The target is a Tox-ART-HYD1 domain-containing protein from Gammaproteobacteria, and the sequence used here may represent only one of its domains. The binder is a nanobody (VHH) of 122 residues.

Target sequence: MSCTRVRHYTNRKGSTAIKESGMIKAQDNNRFYVELANKKPLNQLEAETKYRIKEGRGRDYVETDVPTELLEWKVNPAYHTKELTVKGDVFLKNPEIIQRK

Starting nanobody: QVQLQESGGGSVQAGGSLKLSCAASGRTFSIKFMGWFRQAPGQDREFVATINYAGNAIYADSVKGRFTISRDNAKNTGYLQMNSLKPEDTAVYYCAAGSEWGGWYVDDYDYWGQGTQVTVSS

The predicted pose of the binder on its target:
């Protein structure tokens, strides 16, 4: 099985829930949003601006290995930008959970 | 080493329910993930459900809302409650355990039971 390391930005409630459950749960569209964890993580403002996420939801991040076949680039029709998603819920594998001040 | 033994299989009418059990013995403290797979004749082994050490579960789309995986860590036993059974659920059901990882792929799991037959009649 091939895995890819990804980074998921979230708020403190989200990062705590992920830490306690050992999983990242998909949103209503059966996907959650990530970036490749091959570069330095964005600070909160950078993440919220780049990914158009609500204020506060770029505070923390979770890095984990995910099966590569669950990754899908999707084009946002409103902004014509590519967004990287993971299909479904995933258990954490080799995680790093960073709760930032 | 870990040994897994399934039980609870059998025949049931469509719409019925069954509860499968998977008893683990041996070095059970190393089991972090327990999973259920199934195999119908002429098909590959198919993922059904998995549960991590914290009791959180992931399900195949085909069983979501009908099946519930659980585990009793004190008894080293996993369970699969199967409700609203359909003829297409007919298969041999296998319990699996993983010490480091346990997702939805057969290769994720280190240990396997021998299987228990579930037959769902119209």
């Amino acid at each position: 099985m091939s895995c890819t390391r990804v980074r998921h930005y979230t708020n403190r409630k989200g990062s705590t829930a992920i830490k306690e459950s050992g999983m990242i749960k998909a949103q209503d569209n059966n996907r959650f949003y990530v970036e490749l964890a091959n570069k330095k993580p964005l600070n909160q403002l950078e993440a919220e601006t780049k990914y158009r996420i609500k204020e506060g939801r770029g505070r923390d991040y979770v890095e984990t290995d995910v099966p590569t076949e669950l990754l899908e680039w999707k084009v946002n029709p409103a902004y014509h930008t590519k967004e990287l998603t993971v299909k479904g819920d995933v258990f954490l594998k080799n995680p790093e959970i960073i709760q930032r001040k | 080493q870990v040994q897994l033994q399934e039980s609870g299989g059998g025949s049931v009418q469509a719409g019925g329910s069954l509860k499968l059990s998977c008893a683990a013995s041996g070095r059970t403290f190393s089991i972090k993930f327990m999973g259920w797979f199934r195999q119908a004749p002429g098909q590959d082994r198919e993922f059904v459900a998995t549960i991590n050490y914290a009791g959180n579960a992931i399900y195949a789309d085909s069983v979501k809302g009908r099946f519930t995986i659980s585990r009793d860590n004190a008894k080293n036993t996993g369970y699969l409650q199967m409700n609203s059974l359909k003829p297409e659920d007919t298969a041999v059901y296998y319990c699996a355990a993983g010490s480091e990882w346990g997702g939805w792929y057969v290769d994720d799991y280190d240990y396997w039971g021998q299987g228990t037959q579930v037959t769902v009649s119209s």

Residues are numbered sequentially along each chain, with no antibody numbering scheme. The site on the target comprises a loop running from G88 to K93, the loop residues M1 and N30, the strand residues M23, P67 and K87, and the helical residues E20, S21, E69 and L70. The nanobody meets it with all three complementarity-determining regions (CDRs).

Every structure and every effect on binding described here is predicted by computation, not measured. Each trial swaps one or more nanobody residues in the parent, the best design up to that point, and is compared with that parent.

## Trial 1: position 108

The swap D108->M replaces a CDR3 aspartate that has no steady contact with the target. The variant ranks about level with the parent and is not kept.

M108 reaches the target's M1 and P67, and the binder's E100 forms a salt bridge with target K93. However, binder W101 trades F91 and L92 for the target's M1 and C3, and binder W104 leaves P67. The gains and losses appear to cancel.

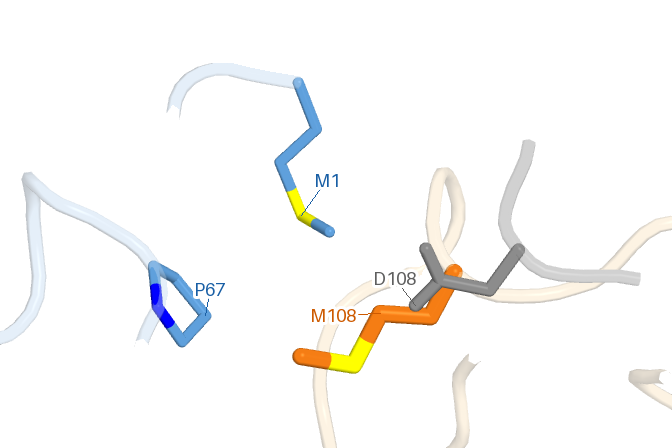
D108->M beside target M1 and P67, with the old side chain in gray, the new one in orange and target residues in blue. Only one of the repeated predictions is pictured each time, with dashes for its possible hydrogen bonds; the discussion ignores those that don't recur across predictions.

## Trial 2: position 101

W101->V changes a CDR3 tryptophan that lies against the target's F91, L92 and K93. The result ranks far worse, and the tryptophan stays.

No reliable binding pose emerges. Valine is hydrophobic but short and branched, so it probably cannot cover the stretch of target loop spanned by the broad indole ring.

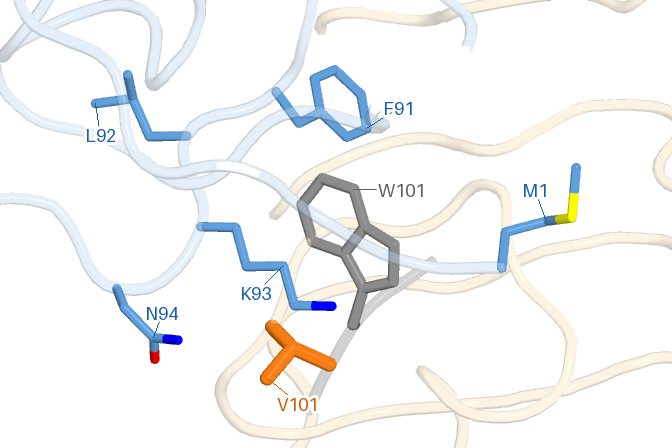
W101->V with target M1, F91, L92, K93 and N94.

## Trial 3: positions 57 and 58

A57->V/I58->Q alters neighbors in CDR2. A57 only grazes the target's M23 and F91, whereas I58 nestles among M23, D89, V90 and F91. The pair is predicted to destabilize the complex and is discarded.

The variant cannot be placed on the target with confidence. A polar amide may suit the largely hydrophobic surroundings of position 58 poorly, although the added bulk at 57 could also be responsible.

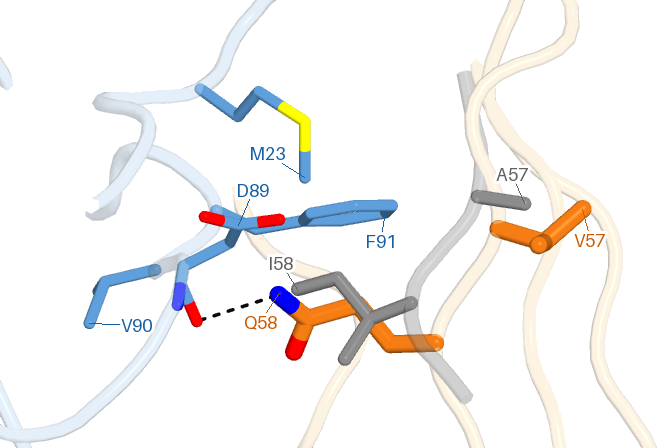
A57->V/I58->Q with target M23, D89, V90 and F91.

## Trial 4: positions 51 and 105

In I51->W/Y105->K, the CDR2 isoleucine has only marginal contact with target F91. The CDR3 tyrosine rests against target M1, P67 and E69 and hydrogen-bonds to E69. This combination ranks far below the parent, which stands.

The pose is uncertain. Lysine could in principle pair with E69, but it lacks the ring that covers M1 and P67. Position 51 usually faces into a nanobody's core, where tryptophan may not fit. Either swap could explain the loss.

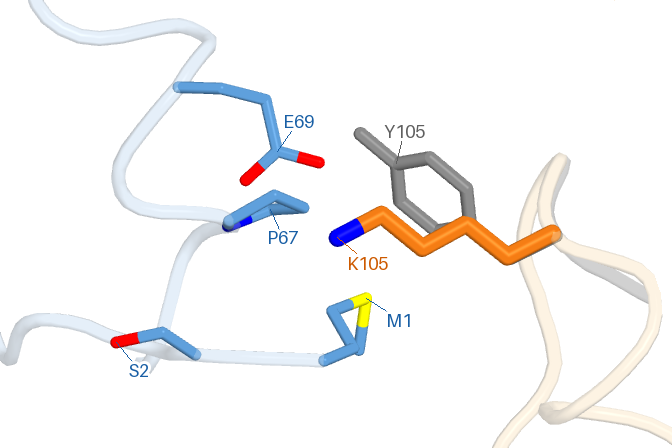
Y105->K, overlaid on the parent's pose, with target M1, S2, P67 and E69.

## Trial 5: position 51

I51->P acts alone on the isoleucine that brushes target F91. It ranks worse and is dropped.

No well-defined complex is predicted. So little direct contact is at stake that the cause is probably structural. Proline removes a backbone hydrogen-bond donor and may distort the strand that supports the binder's T50 and N52, both in contact with F91.

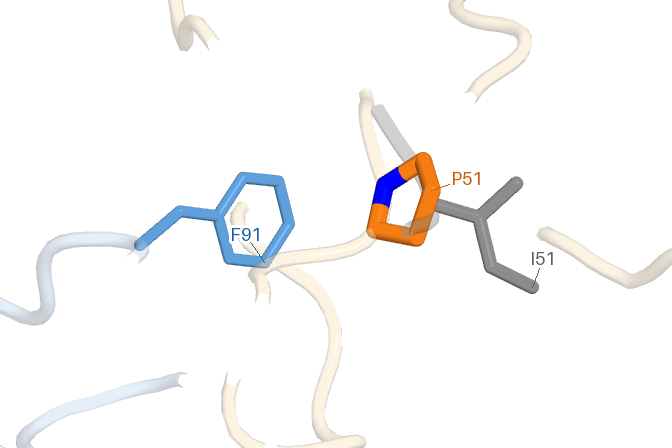
I51->P, overlaid on the parent's pose, with target F91.

## Trial 6: position 104

W104->R exchanges a CDR3 tryptophan that contacts the target's P67, L70 and V90. The swap is predicted to stabilize the complex, and this design becomes the parent.

R104 gives up those hydrophobic contacts and hydrogen-bonds to the backbone of target D89. Its long, flexible side chain ends in a good donor group, and anchoring the target loop this way may be worth more than the tryptophan's packing. Although D89 is acidic, no salt bridge to it is seen.

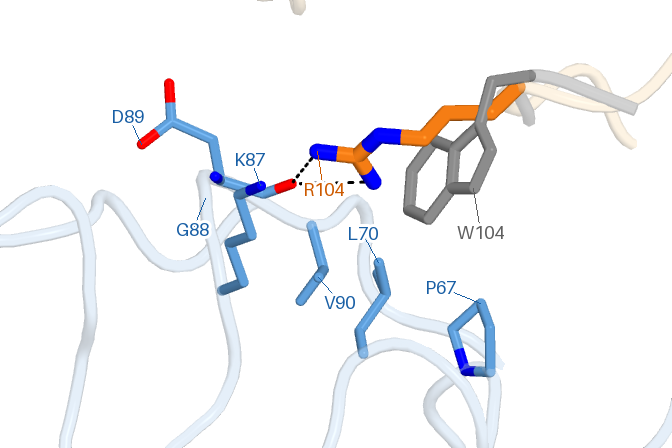
W104->R with target P67, L70, K87, G88, D89 and V90.

## Trial 7: position 102

G102->D adds a charged side chain at a CDR3 glycine that just skims target F91. A large predicted destabilization follows, so the glycine is retained.

The variant has no dependable pose. Aspartate may crowd F91 or place a charge against its ring. CDR3 may also need a backbone conformation here that glycine adopts most easily.

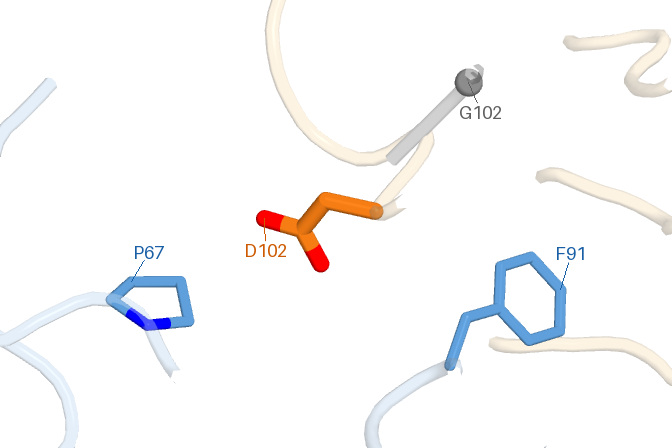
G102->D, overlaid on the parent's pose, with target P67 and F91.

## Trial 8: position 101

W101->L is made in the R104 parent, where the tryptophan still lies along target F91, L92 and K93. The variant ranks far worse and is set aside.

As with valine, no convincing pose is found. Leucine's extra length does not help enough, which suggests that hydrophobicity alone is insufficient and that a flat aromatic face matters.

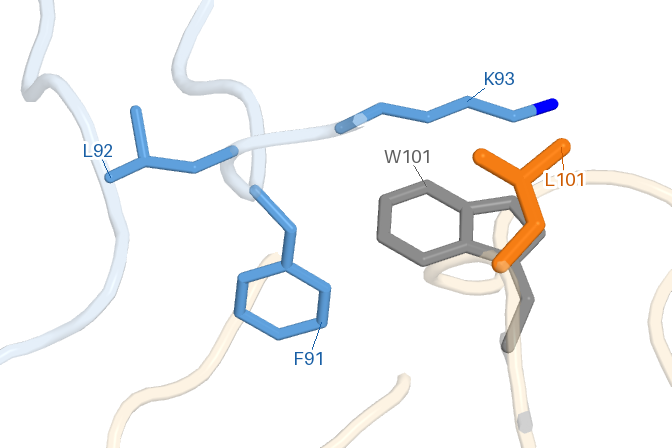
W101->L, overlaid on the parent's pose, with target F91, L92 and K93.

## Trial 9: position 105

Y105->M replaces the tyrosine that touches target M1, P67 and E69 and donates a hydrogen bond to E69. Methionine ranks worse, leaving the parent unchanged.

M105 keeps contact with P67 and E69 but loses both M1 and the hydrogen bond. Elsewhere, binder W101 leaves F91 and gains target N94 and P95, binder D108 forms a salt bridge with target K93, and binder K64 loses a hydrogen bond to target N30. The ring at 105 may help hold CDR3 in place, though this swap cannot separate its role from that of the hydroxyl.

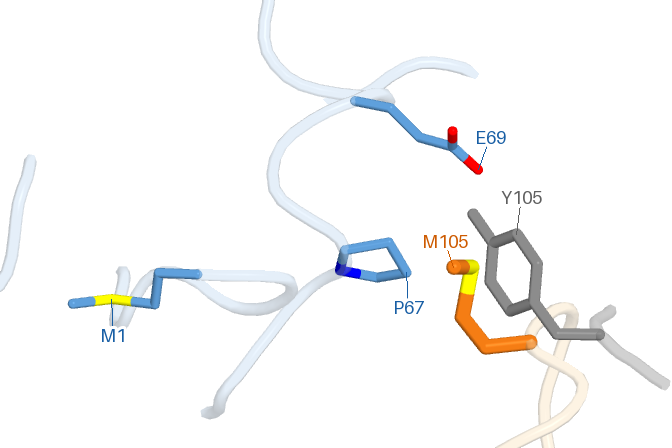
Y105->M with target M1, P67 and E69.

## Trial 10: positions 33, 58 and 105

F33->W/I58->R/Y105->H changes a residue in each CDR. In this parent, F33 touches target F91, I58 touches D89, V90 and F91, and Y105 contacts M1, P67 and E69, with its hydrogen bond to E69. The triple swap ranks far worse and is not carried forward.

Its placement on the target is unresolved. Tryptophan may crowd F91, arginine brings charge to a mostly nonpolar patch, and histidine offers a smaller, more polar ring. The blame cannot be assigned to any one of them.

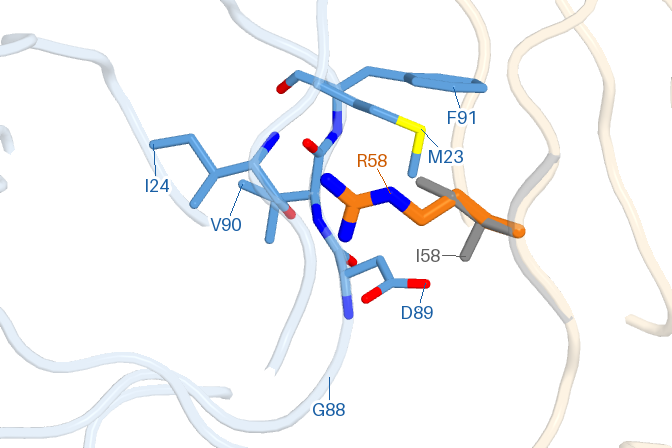
I58->R, overlaid on the parent's pose, with target M23, I24, G88, D89, V90 and F91.

## Trial 11: positions 50 and 98

T50->V/G98->A combines two small changes. T50 in CDR2 sits against target F91, while G98 in CDR3 has no lasting target contact. Together they rank better, and both pass into the new parent.

V50 still touches F91, and A98 remains out of contact. Binder W101 now hydrogen-bonds to the backbone of target L92 instead of packing against that residue, and the bond from binder K64 to target N30 disappears. Valine presents a less polar surface to F91, and alanine may stiffen the base of CDR3, but this trial does not distinguish the two effects.

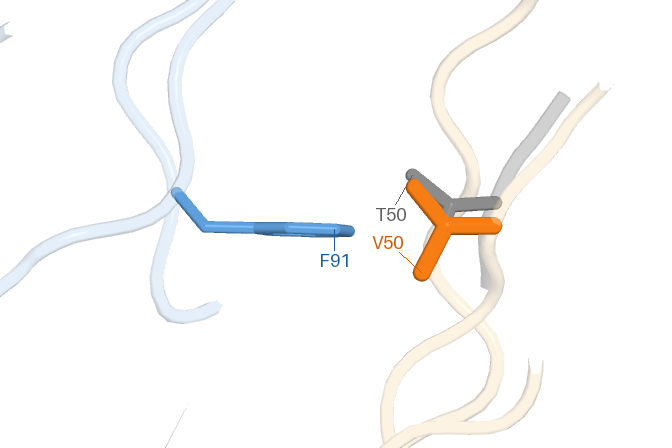
T50->V with target F91.

## Trial 12: position 58

I58->F puts an aromatic ring in place of the isoleucine lodged among target M23, D89, V90 and F91. The complex is predicted to be strongly destabilized, and I58 remains.

No trustworthy pose results. Phenylalanine is hydrophobic, so the likely problem is size or shape. The variants carrying glutamine or arginine here also rank worse, consistent with a snug space suited to isoleucine, although both include other swaps.

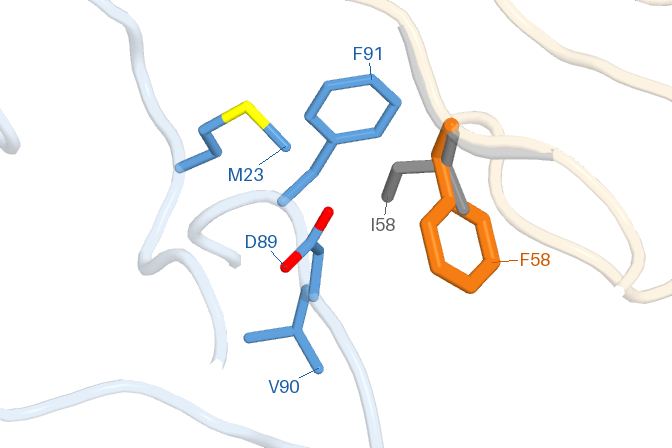
I58->F, overlaid on the parent's pose, with target M23, D89, V90 and F91.

## Trial 13: position 105

Y105->F removes only the hydroxyl, which bonds to target E69, from the ring that contacts M1, P67 and E69. The ranking is essentially unchanged, and the parent keeps its tyrosine.

F105 preserves the packing without the hydrogen bond. Binder W101 gains a bond to the backbone of target F91, while binder N56 loses one to the backbone of target S21. Taken with the methionine result, this suggests that the six-membered ring matters more than the hydroxyl.

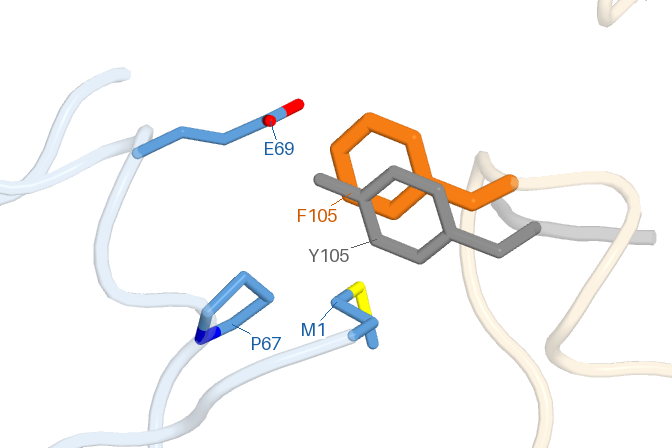
Y105->F with target M1, P67 and E69.

## Trial 14: position 101

W101->L is now made in the parent carrying V50 and A98, where the tryptophan touches target F91 and K93 and hydrogen-bonds to the L92 backbone. It ranks worse and is not adopted.

This time a pose is obtained, and L101 contacts only K93. Its failure to engage F91 and L92 supports the inference that an aliphatic side chain covers too little of this loop.

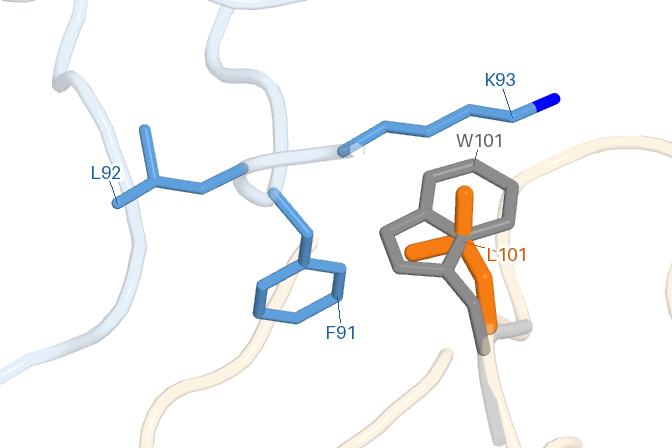
W101->L with target F91, L92 and K93.

## Trial 15: positions 33, 50 and 56

F33->H/V50->D/N56->K changes CDR1 and CDR2. F33 and V50 both contact target F91, while N56 touches S21 and M23 and hydrogen-bonds to the S21 backbone. The set is predicted to destabilize the complex greatly, so the parent stands.

The nanobody shifts on the target. H33 and D50 still meet F91, and K56 meets S21 and M23 without the hydrogen bond. Binder I58 loses M23 and V90, and binder W101 loses F91. Polar groups around F91, especially a carboxylate, are a plausible cause, but no swap is isolated.

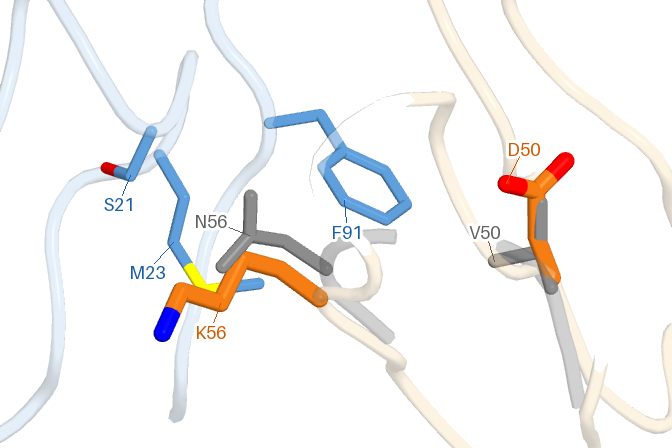
V50->D/N56->K with target S21, M23 and F91.

## Trial 16: position 50

V50->T restores the original residue beside target F91 while retaining A98. The variant ranks about the same, and V50 stays in the parent.

T50 keeps the F91 contact, although binder N56 loses its bond to the backbone of target S21. Valine and threonine share a shape and seem interchangeable here. The gain in trial 11 therefore probably owes more to G98->A, perhaps through the conformation of CDR3.

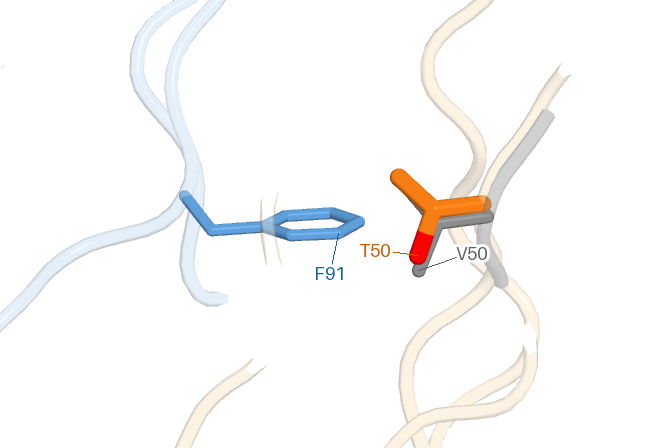
V50->T with target F91.

## Trial 17: position 101

W101->F substitutes a smaller ring for the indole that contacts target F91 and K93 and hydrogen-bonds to the L92 backbone. Phenylalanine ranks better and is carried forward.

F101 cannot make that hydrogen bond, but it lies against F91, L92 and K93 together. It retains the aromatic face that valine and leucine lack, and its more compact ring may fit the loop more closely than tryptophan does.

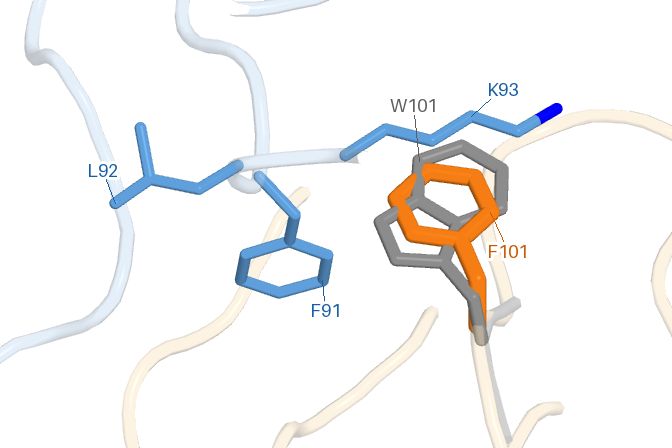
W101->F with target F91, L92 and K93.

## Trial 18: positions 53, 56 and 107

In Y53->R/N56->Y/D107->S, neither Y53 in CDR2 nor D107 in CDR3 has a persistent target contact. N56 touches target S21 and M23 and bonds to the S21 backbone. The combination is predicted to stabilize the complex and becomes the parent.

Y56 contacts S21 and M23 without the hydrogen bond, and R53 and S107 make no steady contact. A ring over the M23 side chain could improve packing. The other swaps make the binder more positive, which might matter near acidic target residues such as E20. The credit cannot be divided among the three.

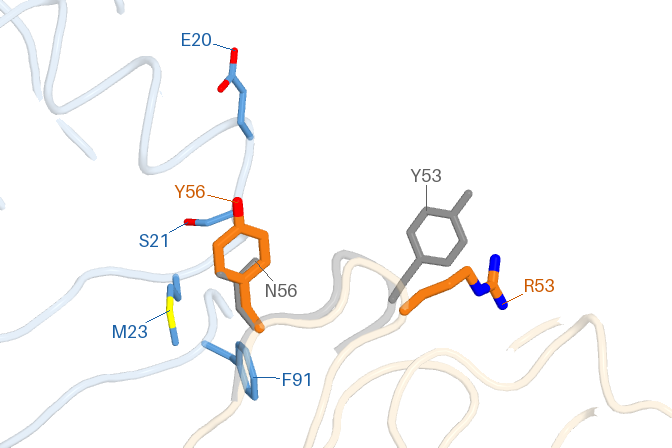
Y53->R/N56->Y with target E20, S21, M23 and F91.

## Trial 19: position 56

Y56->F removes the hydroxyl from the CDR2 ring lying against target S21 and M23. There is no appreciable change in rank, and Y56 is retained.

F56 makes the same contacts, so whatever this position contributes probably comes from the ring.

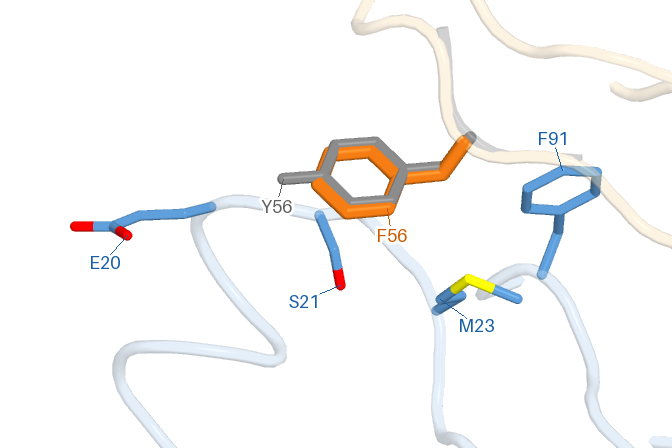
Y56->F with target E20, S21, M23 and F91.

## The final design

The best design is the one from trial 18, which carries T50->V/Y53->R/N56->Y/G98->A/W101->F/W104->R/D107->S. It ranks far better than the starting nanobody, and its interface is predicted with confidence.

Final sequence: QVQLQESGGGSVQAGGSLKLSCAASGRTFSIKFMGWFRQAPGQDREFVAVINRAGYAIYADSVKGRFTISRDNAKNTGYLQMNSLKPEDTAVYYCAAASEFGGRYVSDYDYWGQGTQVTVSS

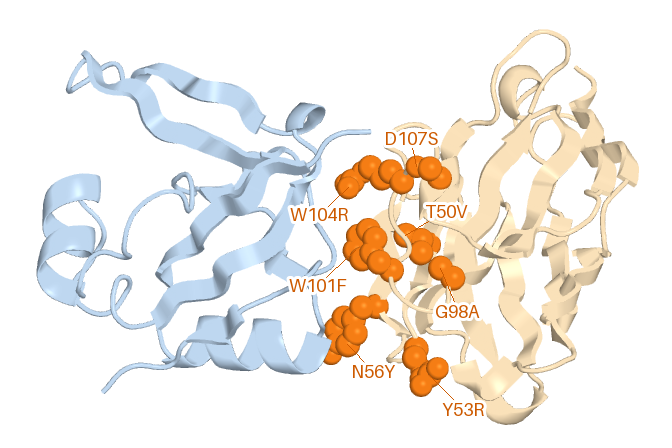
The whole final complex, with the target in pale blue, the binder in pale orange and the side chains that differ from the start as orange spheres.

## What the predictions favor

The interface centers on target F91, which is surrounded by the binder's F33, V50, N52, I58 and F101. The predictions favor an aromatic ring at 101, with phenylalanine ahead of tryptophan, and isoleucine at 58. Position 50 accepts valine or threonine. F33 is changed only in combinations, both of which rank far worse, and N52, which also bonds to the backbone of target S21, is never varied.

Around this center, the predictions favor arginine over tryptophan at 104, where it bonds to the backbone of target D89. Tyrosine or phenylalanine serves at 105, against target M1, P67 and E69, and at 56, against S21 and M23, with neither hydroxyl appearing necessary. The benefit of the ring at 56 is not separated from that of R53 and S107. Alanine at 98 probably helps without touching the target.

The swaps to avoid are valine or leucine at 101, phenylalanine at 58 and methionine at 105. Polar or charged replacements around F91 also look unfavorable, though most are tested only in combination. Proline at 51 and aspartate at 102 rank worse despite replacing residues with little target contact, so I51 and G102 are best preserved.